Client: The surface this binder covers is a strand and the helices packed beside it, on a PqqD family protein from Vallitalea (the sequence may be one domain of it). The binder is a nanobody.
Target: MLITRKMGVIDRFEPEEEEYLLYDSNKNRIKILNKTGAYIWSLIPDNEFINVDDITNELNKKFDTQVGNEKIKEDAKLFVSDLIKGEVVVAREE
Starting binder: DVQLQESGGGLVQAGGSLRLSCAASGSIDRFNEVGWWRQAPGKEREFVARIHIRIGIELADSVKGRFTISIDSAENTLALQMNRLKPEDTAVYYCFAIRGRDYWGQGTQVTVSS

In silico complex, binder last:
């Protein structure tokens, strides 16, 4: 599965509040990302599609746990699915 | 099956505050999403706020800086703190929760007088 940022979604870090925000101009909504969400978002480009497996690999590197790779991979896929449902990313099959 | 019950609605003057609560019959921490929608007379239901377990908080642009959404795990409740209320905030406020399917409360009336 390939993903990219949806057009019309603007991100911003608010230094005073230390919050990472997504503004969805299509829905007039503001998302305030948690730490994990902000990290996943940072891996997703706006000018090309990337493979979701690349995101799961980066999560494995960052959290380097003895938990099975299947659990981390499943959690990362749920994150990506939630971003797609939130309409801030676009998905395509390879 | 999950039941959601809202409380805390009422009549308040413009500029005032209200705190809505939503009690769940099951653990509120197990939902993927919990939040609030509202419906004014003659209008469609409008999104207000949600907490998404993996992503964070989402707010309607019109309530950012005025409304705060939170979970009290000890009391197993979802809360909506509403500050600097305006007459256009007058609506029935519905609690919702999502885990595979949508669950909705019956709503609580908020009336903001000028």
């Amino acid at each position: 599965m390939l993903i990219t940022r949806k057009m019309g979604v603007i991100d911003r870090f608010e230094p005073e509040e230390e919050e990472y925000l997504l503004y969805d101009s299509n829905k007039n909504r503001i998302k305030i990302l948690n730490k994990t969400g902000a990290y996943i978002w940072s891996l997703i480009p706006d000018n090309e599609f990337i493979n979701v497996d690349d995101i799961t690999n980066e999560l494995n590197k960052k959290f380097d746990t003895q938990v099975g790779n299947e659990k981390i991979k499943e959690d990362a896929k749920l994150f990506v699915s939630d971003l797609i449902k939130g309409e801030v990313v676009v998905a395509r099959e390879e | 099956d999950v039941q959601l019950q809202e409380s805390g609605g009422g009549l308040v003057q413009a500029g005032g505050s209200l705190r809505l609560s939503c009690a769940a019959s099951g653990s509120i921490d197990r939902f993927n999403e919990v939040g609030w929608w509202r419906q004014a007379p003659g209008k469609e239901r409008e999104f207000v706020a949600r907490i998404h377990i993996r992503i964070g908080i989402e707010l309607a642009d019109s309530v950012k800086g005025r409304f705060t959404i939170s979970i009290d795990s000890a009391e197993n409740t979802l809360a909506l703190q509403m500050n600097r209320l305006k007459p256009e905030d007058t609506a029935v406020y519905y609690c919702f929760a999502i885990r595979g399917r949508d669950y909705w409360g019956q709503g609580t009336q908020v009336t903001v007088s000028s």
Both chains are numbered straight through from their first residue, with no antibody scheme. What holds the two together at the start?

Consultant: Mostly CDR2 of the binder. The backbones of its I55, I57 and L59 pair with N34, I32 and I30 of the target. Binder E58 forms salt bridges with the target's basic R29 and K31, while H52 rests against the acidic D82. R50 sits near R29, positive beside positive. From the framework, F47 lies on R29, D61 on N28 and K64 on I30. These contacts, and every change in binding discussed here, are a computer model's predictions, not observations.

Client: Take the mutant with R54→I and G56→N, both in CDR2. Would it be worth keeping for binding?

Consultant: No, binding is predicted to decline sharply, so the starting design remains the incumbent. There, R54 holds N34 through its backbone and G56 only grazes I32 and N34. The model finds no dependable placement for the mutant, so there are no new contacts to read. An arginine's charge is lost and a bulkier polar residue replaces glycine; either could hurt, and the pair can't be separated.

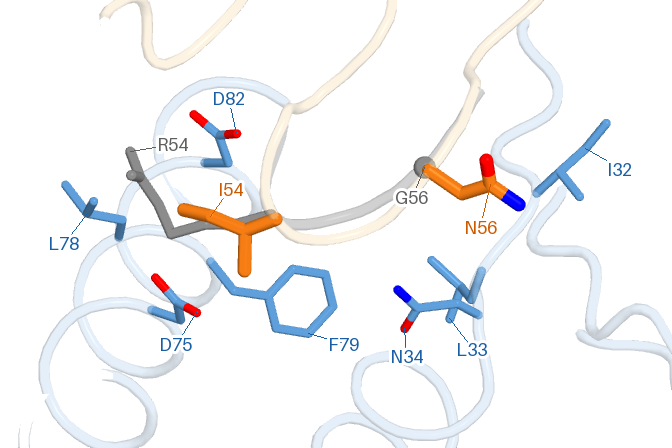
R54→I and G56→N near target residues N34, L78, F79 and D82, with the old side chains gray, the new ones orange and the target's residues blue. Throughout, dashed lines are the polar contacts of just the one model drawn; the text follows the consensus of the predictions, so the two can differ.

Client: Next, H52→N with E58→I, again in CDR2. Harmful or helpful?

Consultant: Harmful, apparently, and by a large predicted margin; the incumbent stays. H52 lies against D82, and E58 bridges to both R29 and K31. With the mutations in place, the computed complex has no reliable arrangement. A likely reason is that isoleucine has no negative charge to offer two basic residues, though the change at 52 may contribute.

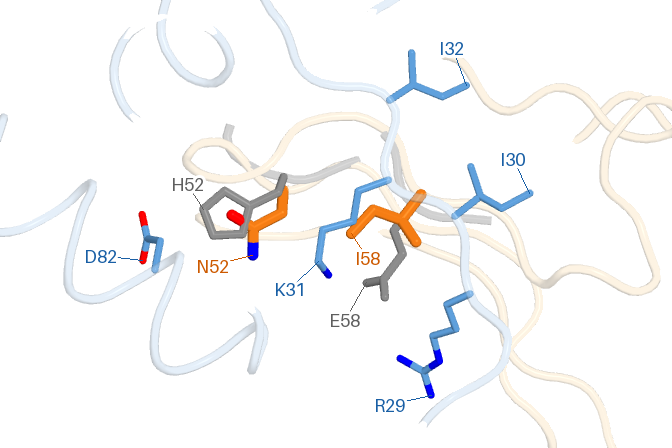
H52→N and E58→I, with the variant laid onto the earlier design's pose, near target residues R29, K31 and D82.

Client: How does a mutant with R50→G and I53→V in CDR2 compare with the incumbent?

Consultant: It is predicted to bind better, and it becomes the incumbent. R50 had been close to the target's R29, with like charges facing each other; G50 makes no lasting contact. Position 53 touches nothing steadily before or after. Removing that repulsion may be what helps, but the two mutations arrive together, so neither can claim the gain.

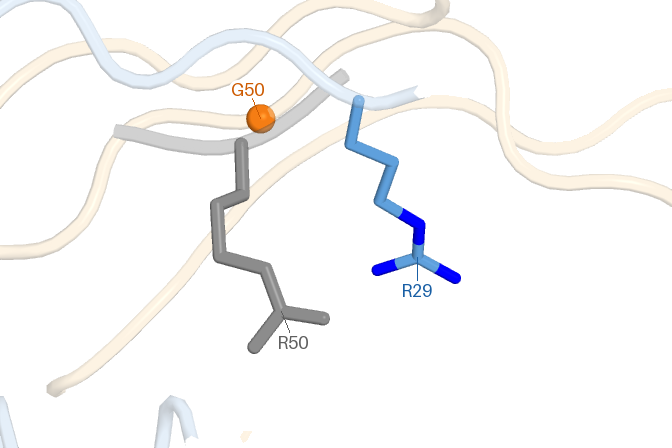
R50→G near target residue R29.

Client: Now R54→L alone. Would it be worth keeping?

Consultant: No, predicted binding declines, and the incumbent stands. In the current design R54 does more than hold N34 through its backbone: its side chain lies on L78 and F79 and forms a salt bridge with D82. L54 keeps the backbone bond but rests on D75 instead. Leucine has no charge to pair with the acid, which probably accounts for the loss.

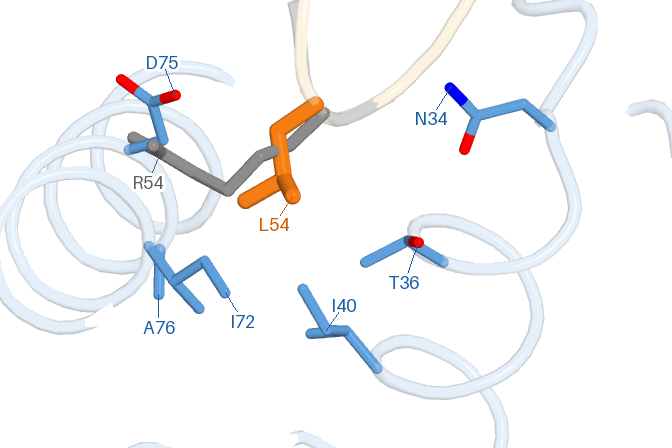
R54→L, with the old binder laid onto the new pose, near target residues N34, T36 and D75.

Client: And I55→L with L59→R, helpful or harmful?

Consultant: Harmful, apparently, with a large predicted drop; the incumbent is unchanged. I55 pairs with N34 through its backbone and packs against D82 and L83, while L59 pairs with I30 the same way. The model can't settle where the mutant sits. One suspicion is that R59 brings positive charge to a strand that already carries R29 and K31, but I55→L isn't ruled out.

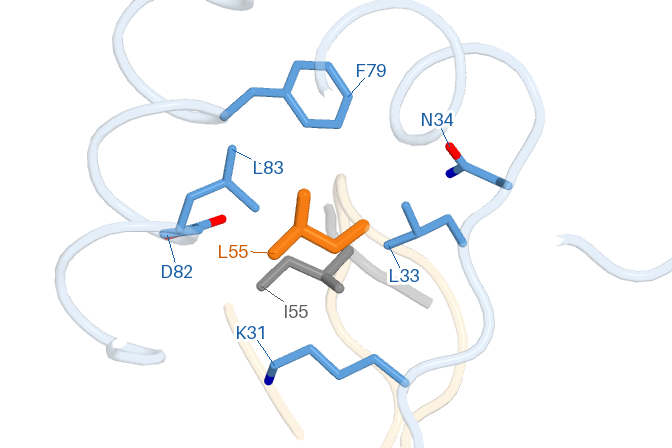
I55→L near target residues N34, F79, D82 and L83.

Client: Suppose I55→L is paired with R54→P instead. How does that mutant compare with the incumbent?

Consultant: It is predicted to bind worse, so it isn't carried forward. P54 keeps the backbone bond to N34 but gives up the salt bridge with D82 and the contacts with L78 and F79, resting on D75. L55 still pairs with N34 and shifts its packing to T36 and F79. Elsewhere, binder E33 comes near D82, acid beside acid, and I57 loses its packing on I32. The missing charge at 54 is a plausible cause, but not an isolated one.

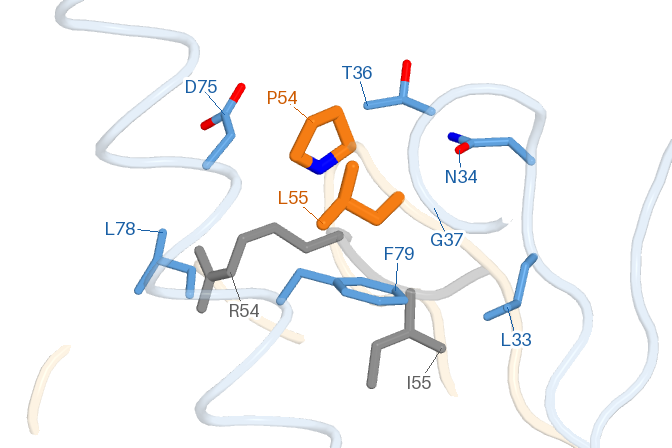
R54→P and I55→L near target residues N34, T36, D75 and F79.

Client: What about E58→K with L59→I? Would that be worth keeping?

Consultant: No, the prediction is a steep decline in binding, and the incumbent remains. E58 is the residue that bridges to R29 and K31, and L59 adds its backbone bond to I30. No trustworthy pose comes out for the mutant. A lysine at 58 would set positive charge against positive charge, which is probably costly; the part played by I59 stays unknown.

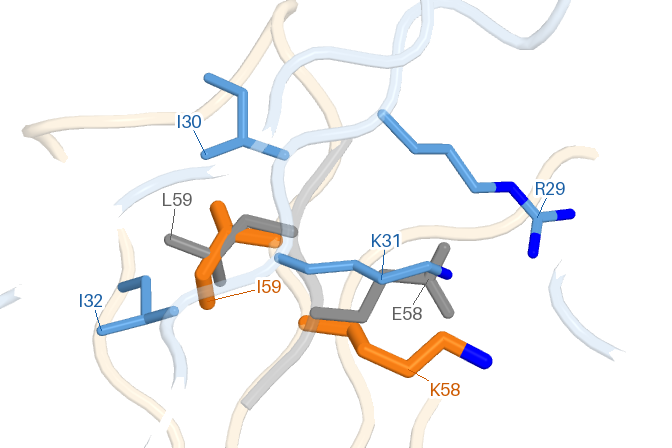
E58→K and L59→I, with the variant laid onto the earlier design's pose, near target residues R29, I30 and K31.

Client: H52→L, on its own. Harmful or helpful?

Consultant: Helpful, apparently: predicted binding improves, and this mutant is the new incumbent. H52 lay against D82 only, whereas L52 reaches F79 as well. The neighborhood shifts too. Binder N32 now rests on L78, E33 approaches D82, and R54 trades L78, F79 and its salt bridge with D82 for D75. A greasy side chain suits the aromatic F79, which may outweigh what R54 gives up.

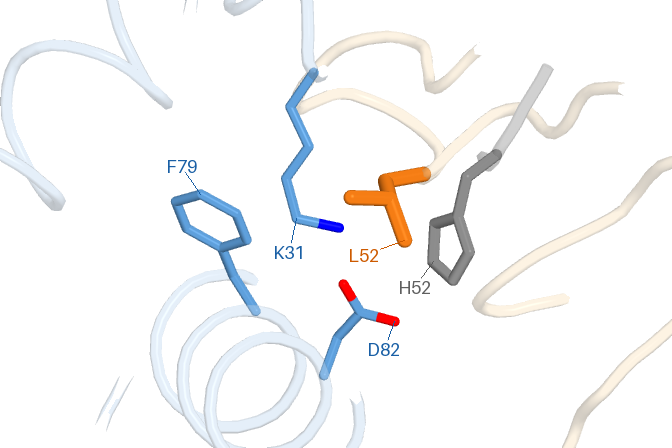
H52→L near target residues F79 and D82.

Client: How does E58→W with L59→Y compare with the incumbent?

Consultant: It is predicted to bind far worse, and the incumbent holds. E58 bridges to R29 and K31, though it now also lies near the like-charged D82. L59 still pairs with I30. Once both are replaced by aromatics, the model offers no convincing complex. Tryptophan can't supply the negative charge those basic residues were paired with, which is a reasonable explanation, if not a proven one.

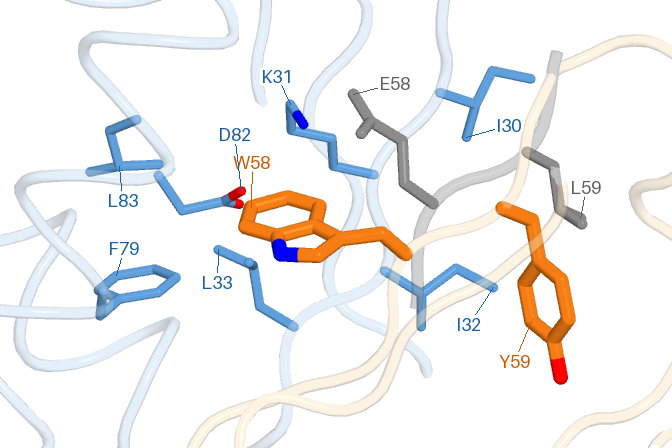
E58→W and L59→Y near target residues I30, K31 and I32.

Client: Consider N32→K in CDR1 with I55→V in CDR2. Worth keeping?

Consultant: No, binding is predicted to decline, and the incumbent stays. N32 rested on L78, but K32 finds no steady partner. V55 keeps the backbone pairing with N34 and packs on F79 and D82, where I55 had G37, D75 and F79. R54 regains L78 and its bridge to D82 but leaves D75, E33 moves away from D82, and L52 loses F79. The smaller valine may fill the site less well, though K32 could share the blame.

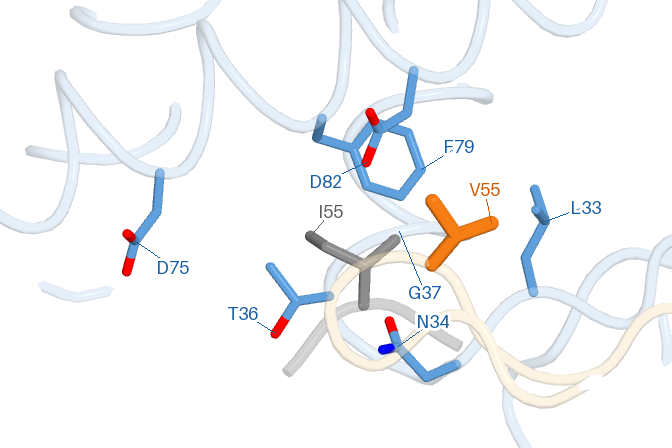
I55→V near target residues N34, G37, D75, F79 and D82.

Client: N32→K again, now with G56→M. Helpful or harmful?

Consultant: Helpful, apparently. Predicted binding improves, and the mutant becomes the incumbent. This time K32 rests on L78, as N32 did. G56 made only slight contact with I32, L33 and N34, while M56 packs on K31, L33 and F79. V53 gains D75, R54 loses it, and I55 lets go of G37. Methionine's long greasy side chain supplies contact that glycine cannot, so it is the likelier source of the gain, but the pair isn't separated.

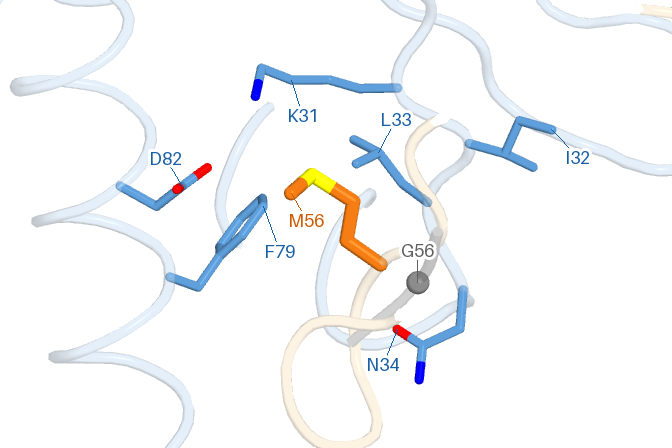
G56→M near target residues K31, L33 and F79.

Client: Moving to CDR3, how does D102→A compare with the incumbent?

Consultant: It is predicted to bind worse, so D102 stays. Neither the aspartate nor the alanine makes a lasting contact with the target, so the interface doesn't explain the loss.

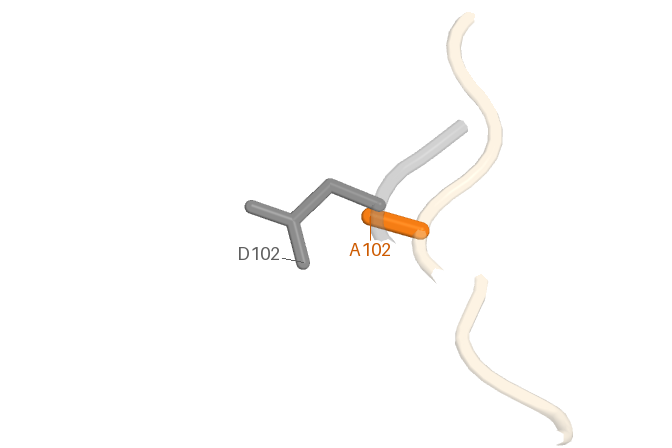
D102→A in CDR3, with no target residue close enough to be drawn.

Client: Back in CDR2, would L52→Y with M56→L be worth keeping?

Consultant: No, binding is predicted to fall a long way, and the incumbent stays. L52 packs on F79 and D82; Y52 keeps only D82. L56 touches the same K31, L33 and F79 as M56 did. Tyrosine's bulk may fit poorly at 52, but such a large drop is more than these contacts explain.

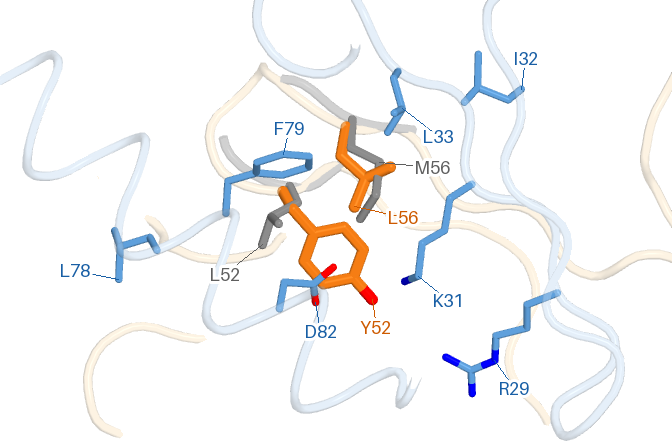
L52→Y and M56→L near target residues K31, L33, F79 and D82.

Client: E58→V with L59→W: harmful or helpful?

Consultant: Harmful, apparently, and the predicted loss is large. The incumbent keeps E58, with its bridges to R29 and K31, and L59, with its backbone bond to I30. The mutant has no well-defined seat on the target. Valine, being uncharged, leaves the two basic residues unanswered, a probable cause that the bulky W59 prevents us from isolating.

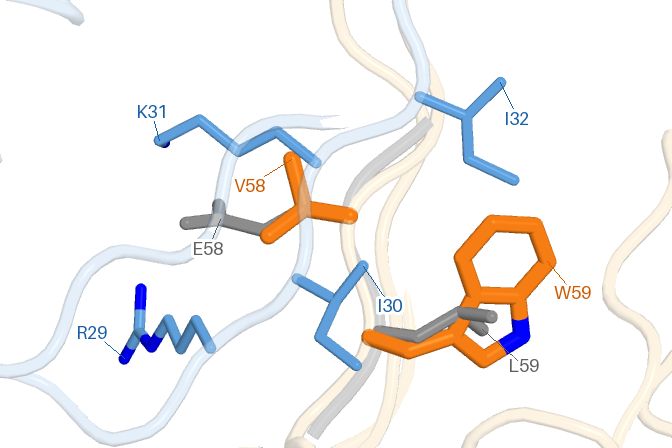
E58→V and L59→W near target residues R29, I30 and K31.

Client: What if arginine returns with G50→R, alongside M56→A? How does that compare with the incumbent?

Consultant: It is predicted to bind comparably, so the incumbent is kept. R50 again sits near R29, and near K31, but now forms a salt bridge with D82, where G50 touched nothing steadily. A56 keeps L33 and loses K31 and F79. R54 also ends up close to the like-charged K71. A charge pair gained and greasy contact lost may roughly cancel.

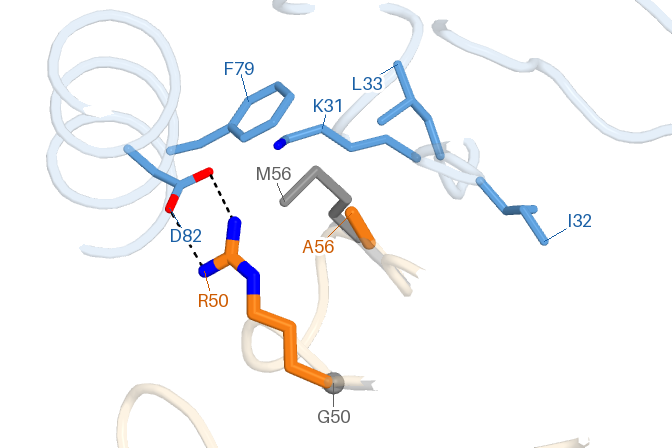
G50→R and M56→A near target residues K31, L33, F79 and D82.

Client: And V53→A with M56→A? Would it be worth keeping?

Consultant: No, predicted binding declines, and the incumbent stands. A53 rests on D75 and L78 just as V53 did. A56, though, only skims I32, L33 and F79, where M56 packed firmly on K31, L33 and F79. The shortened side chain at 56 looks the likelier culprit, though V53→A is not cleared.

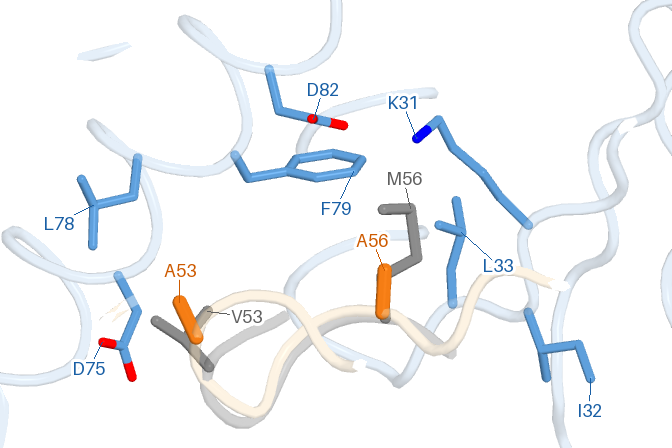
V53→A and M56→A near target residues K31, L33, D75, L78 and F79.

Client: Then G50→R with V53→A, leaving M56 alone. Helpful or harmful?

Consultant: Helpful, apparently: binding is predicted to improve, and this is the new incumbent. R50 forms its salt bridge with D82 despite lying near R29 and K31, and A53 keeps D75 and L78. The added charge pair is the more visible change, so it may drive the gain, but the mutations were not tried apart.

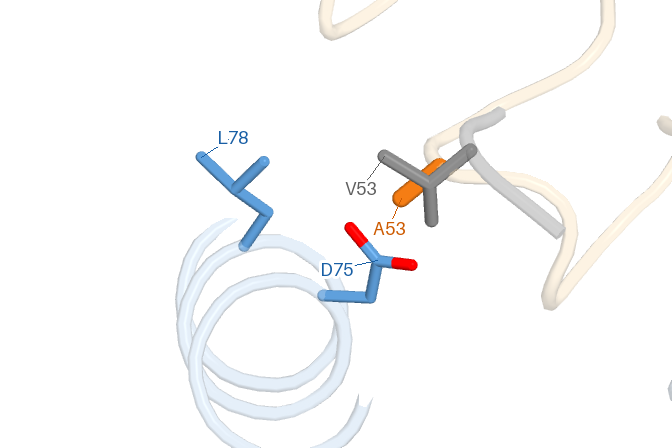
V53→A near target residues D75 and L78.

Client: How does R30→S in CDR1, with L52→V in CDR2, compare with the incumbent?

Consultant: It is predicted to bind about equally well, so the incumbent isn't replaced. Position 30 has no steady contact with either residue. V52 keeps D82 but loses F79. Valine is still greasy, only smaller, which may be why so little changes.

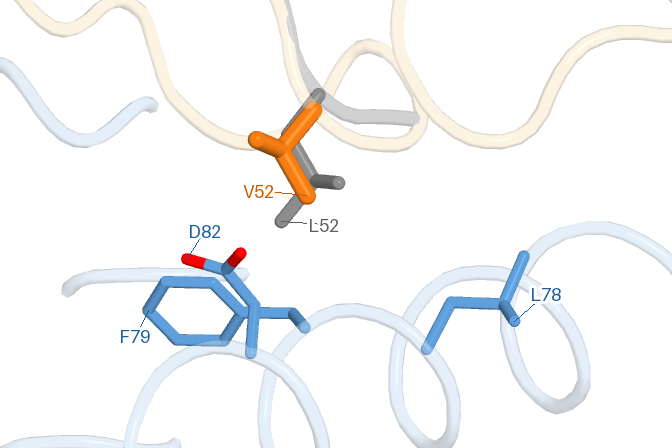
L52→V near target residues L78, F79 and D82.

Client: Which design is best overall, then?

Consultant: The one carrying G50→R and V53→A, predicted to bind far better than the starting design.
Best design: DVQLQESGGGLVQAGGSLRLSCAASGSIDRFKEVGWWRQAPGKEREFVARILARIMIELADSVKGRFTISIDSAENTLALQMNRLKPEDTAVYYCFAIRGRDYWGQGTQVTVSS
It differs from the start by K32, L52, A53 and M56; R50 is back to the original residue.

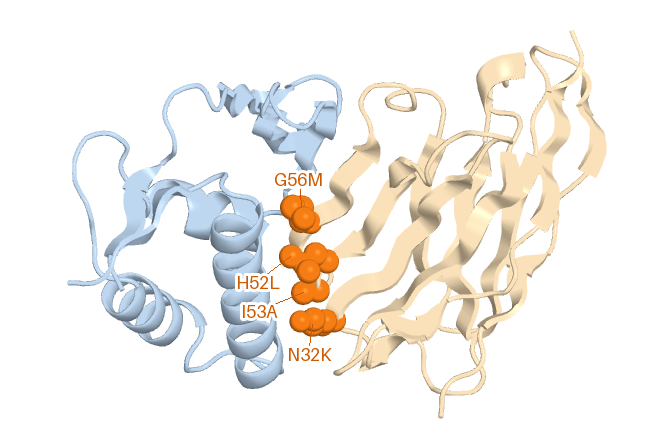
The whole final complex, with the target pale blue, the binder pale orange and the side chains that differ from the start as orange spheres.

Client: What does this target want from a binder?

Consultant: Above all, the predictions favor a negative charge at binder position 58, facing R29 and K31. Isoleucine, lysine, tryptophan and valine there all came with large losses, though always alongside a second mutation. L59 is best left alone: arginine, isoleucine, tyrosine and tryptophan all sat in badly losing pairs. I55 also looks worth keeping, since leucine and valine appeared only in losing pairs.

Near F79 and D82, position 52 favors a modest greasy side chain. Leucine beat histidine on its own, valine roughly held level beside R30→S, and asparagine and tyrosine belonged to poor pairs. Position 56 seems to want methionine's reach over K31, L33 and F79; alanine gives up much of that contact. Position 54 favors arginine: leucine alone lost, and isoleucine and proline lost in company.

Other positions are less settled. Arginine at 50 can pair with D82 but also crowds R29 and K31, and both it and glycine have featured in improvements. Alanine at 53 keeps valine's contacts, and lysine at 32 has both lost and won, depending on its partner. D102 is worth keeping, for reasons the contacts don't show. What to avoid, on these predictions, is an uncharged or positive residue at 58, a lost arginine at 54, and bulk at 52.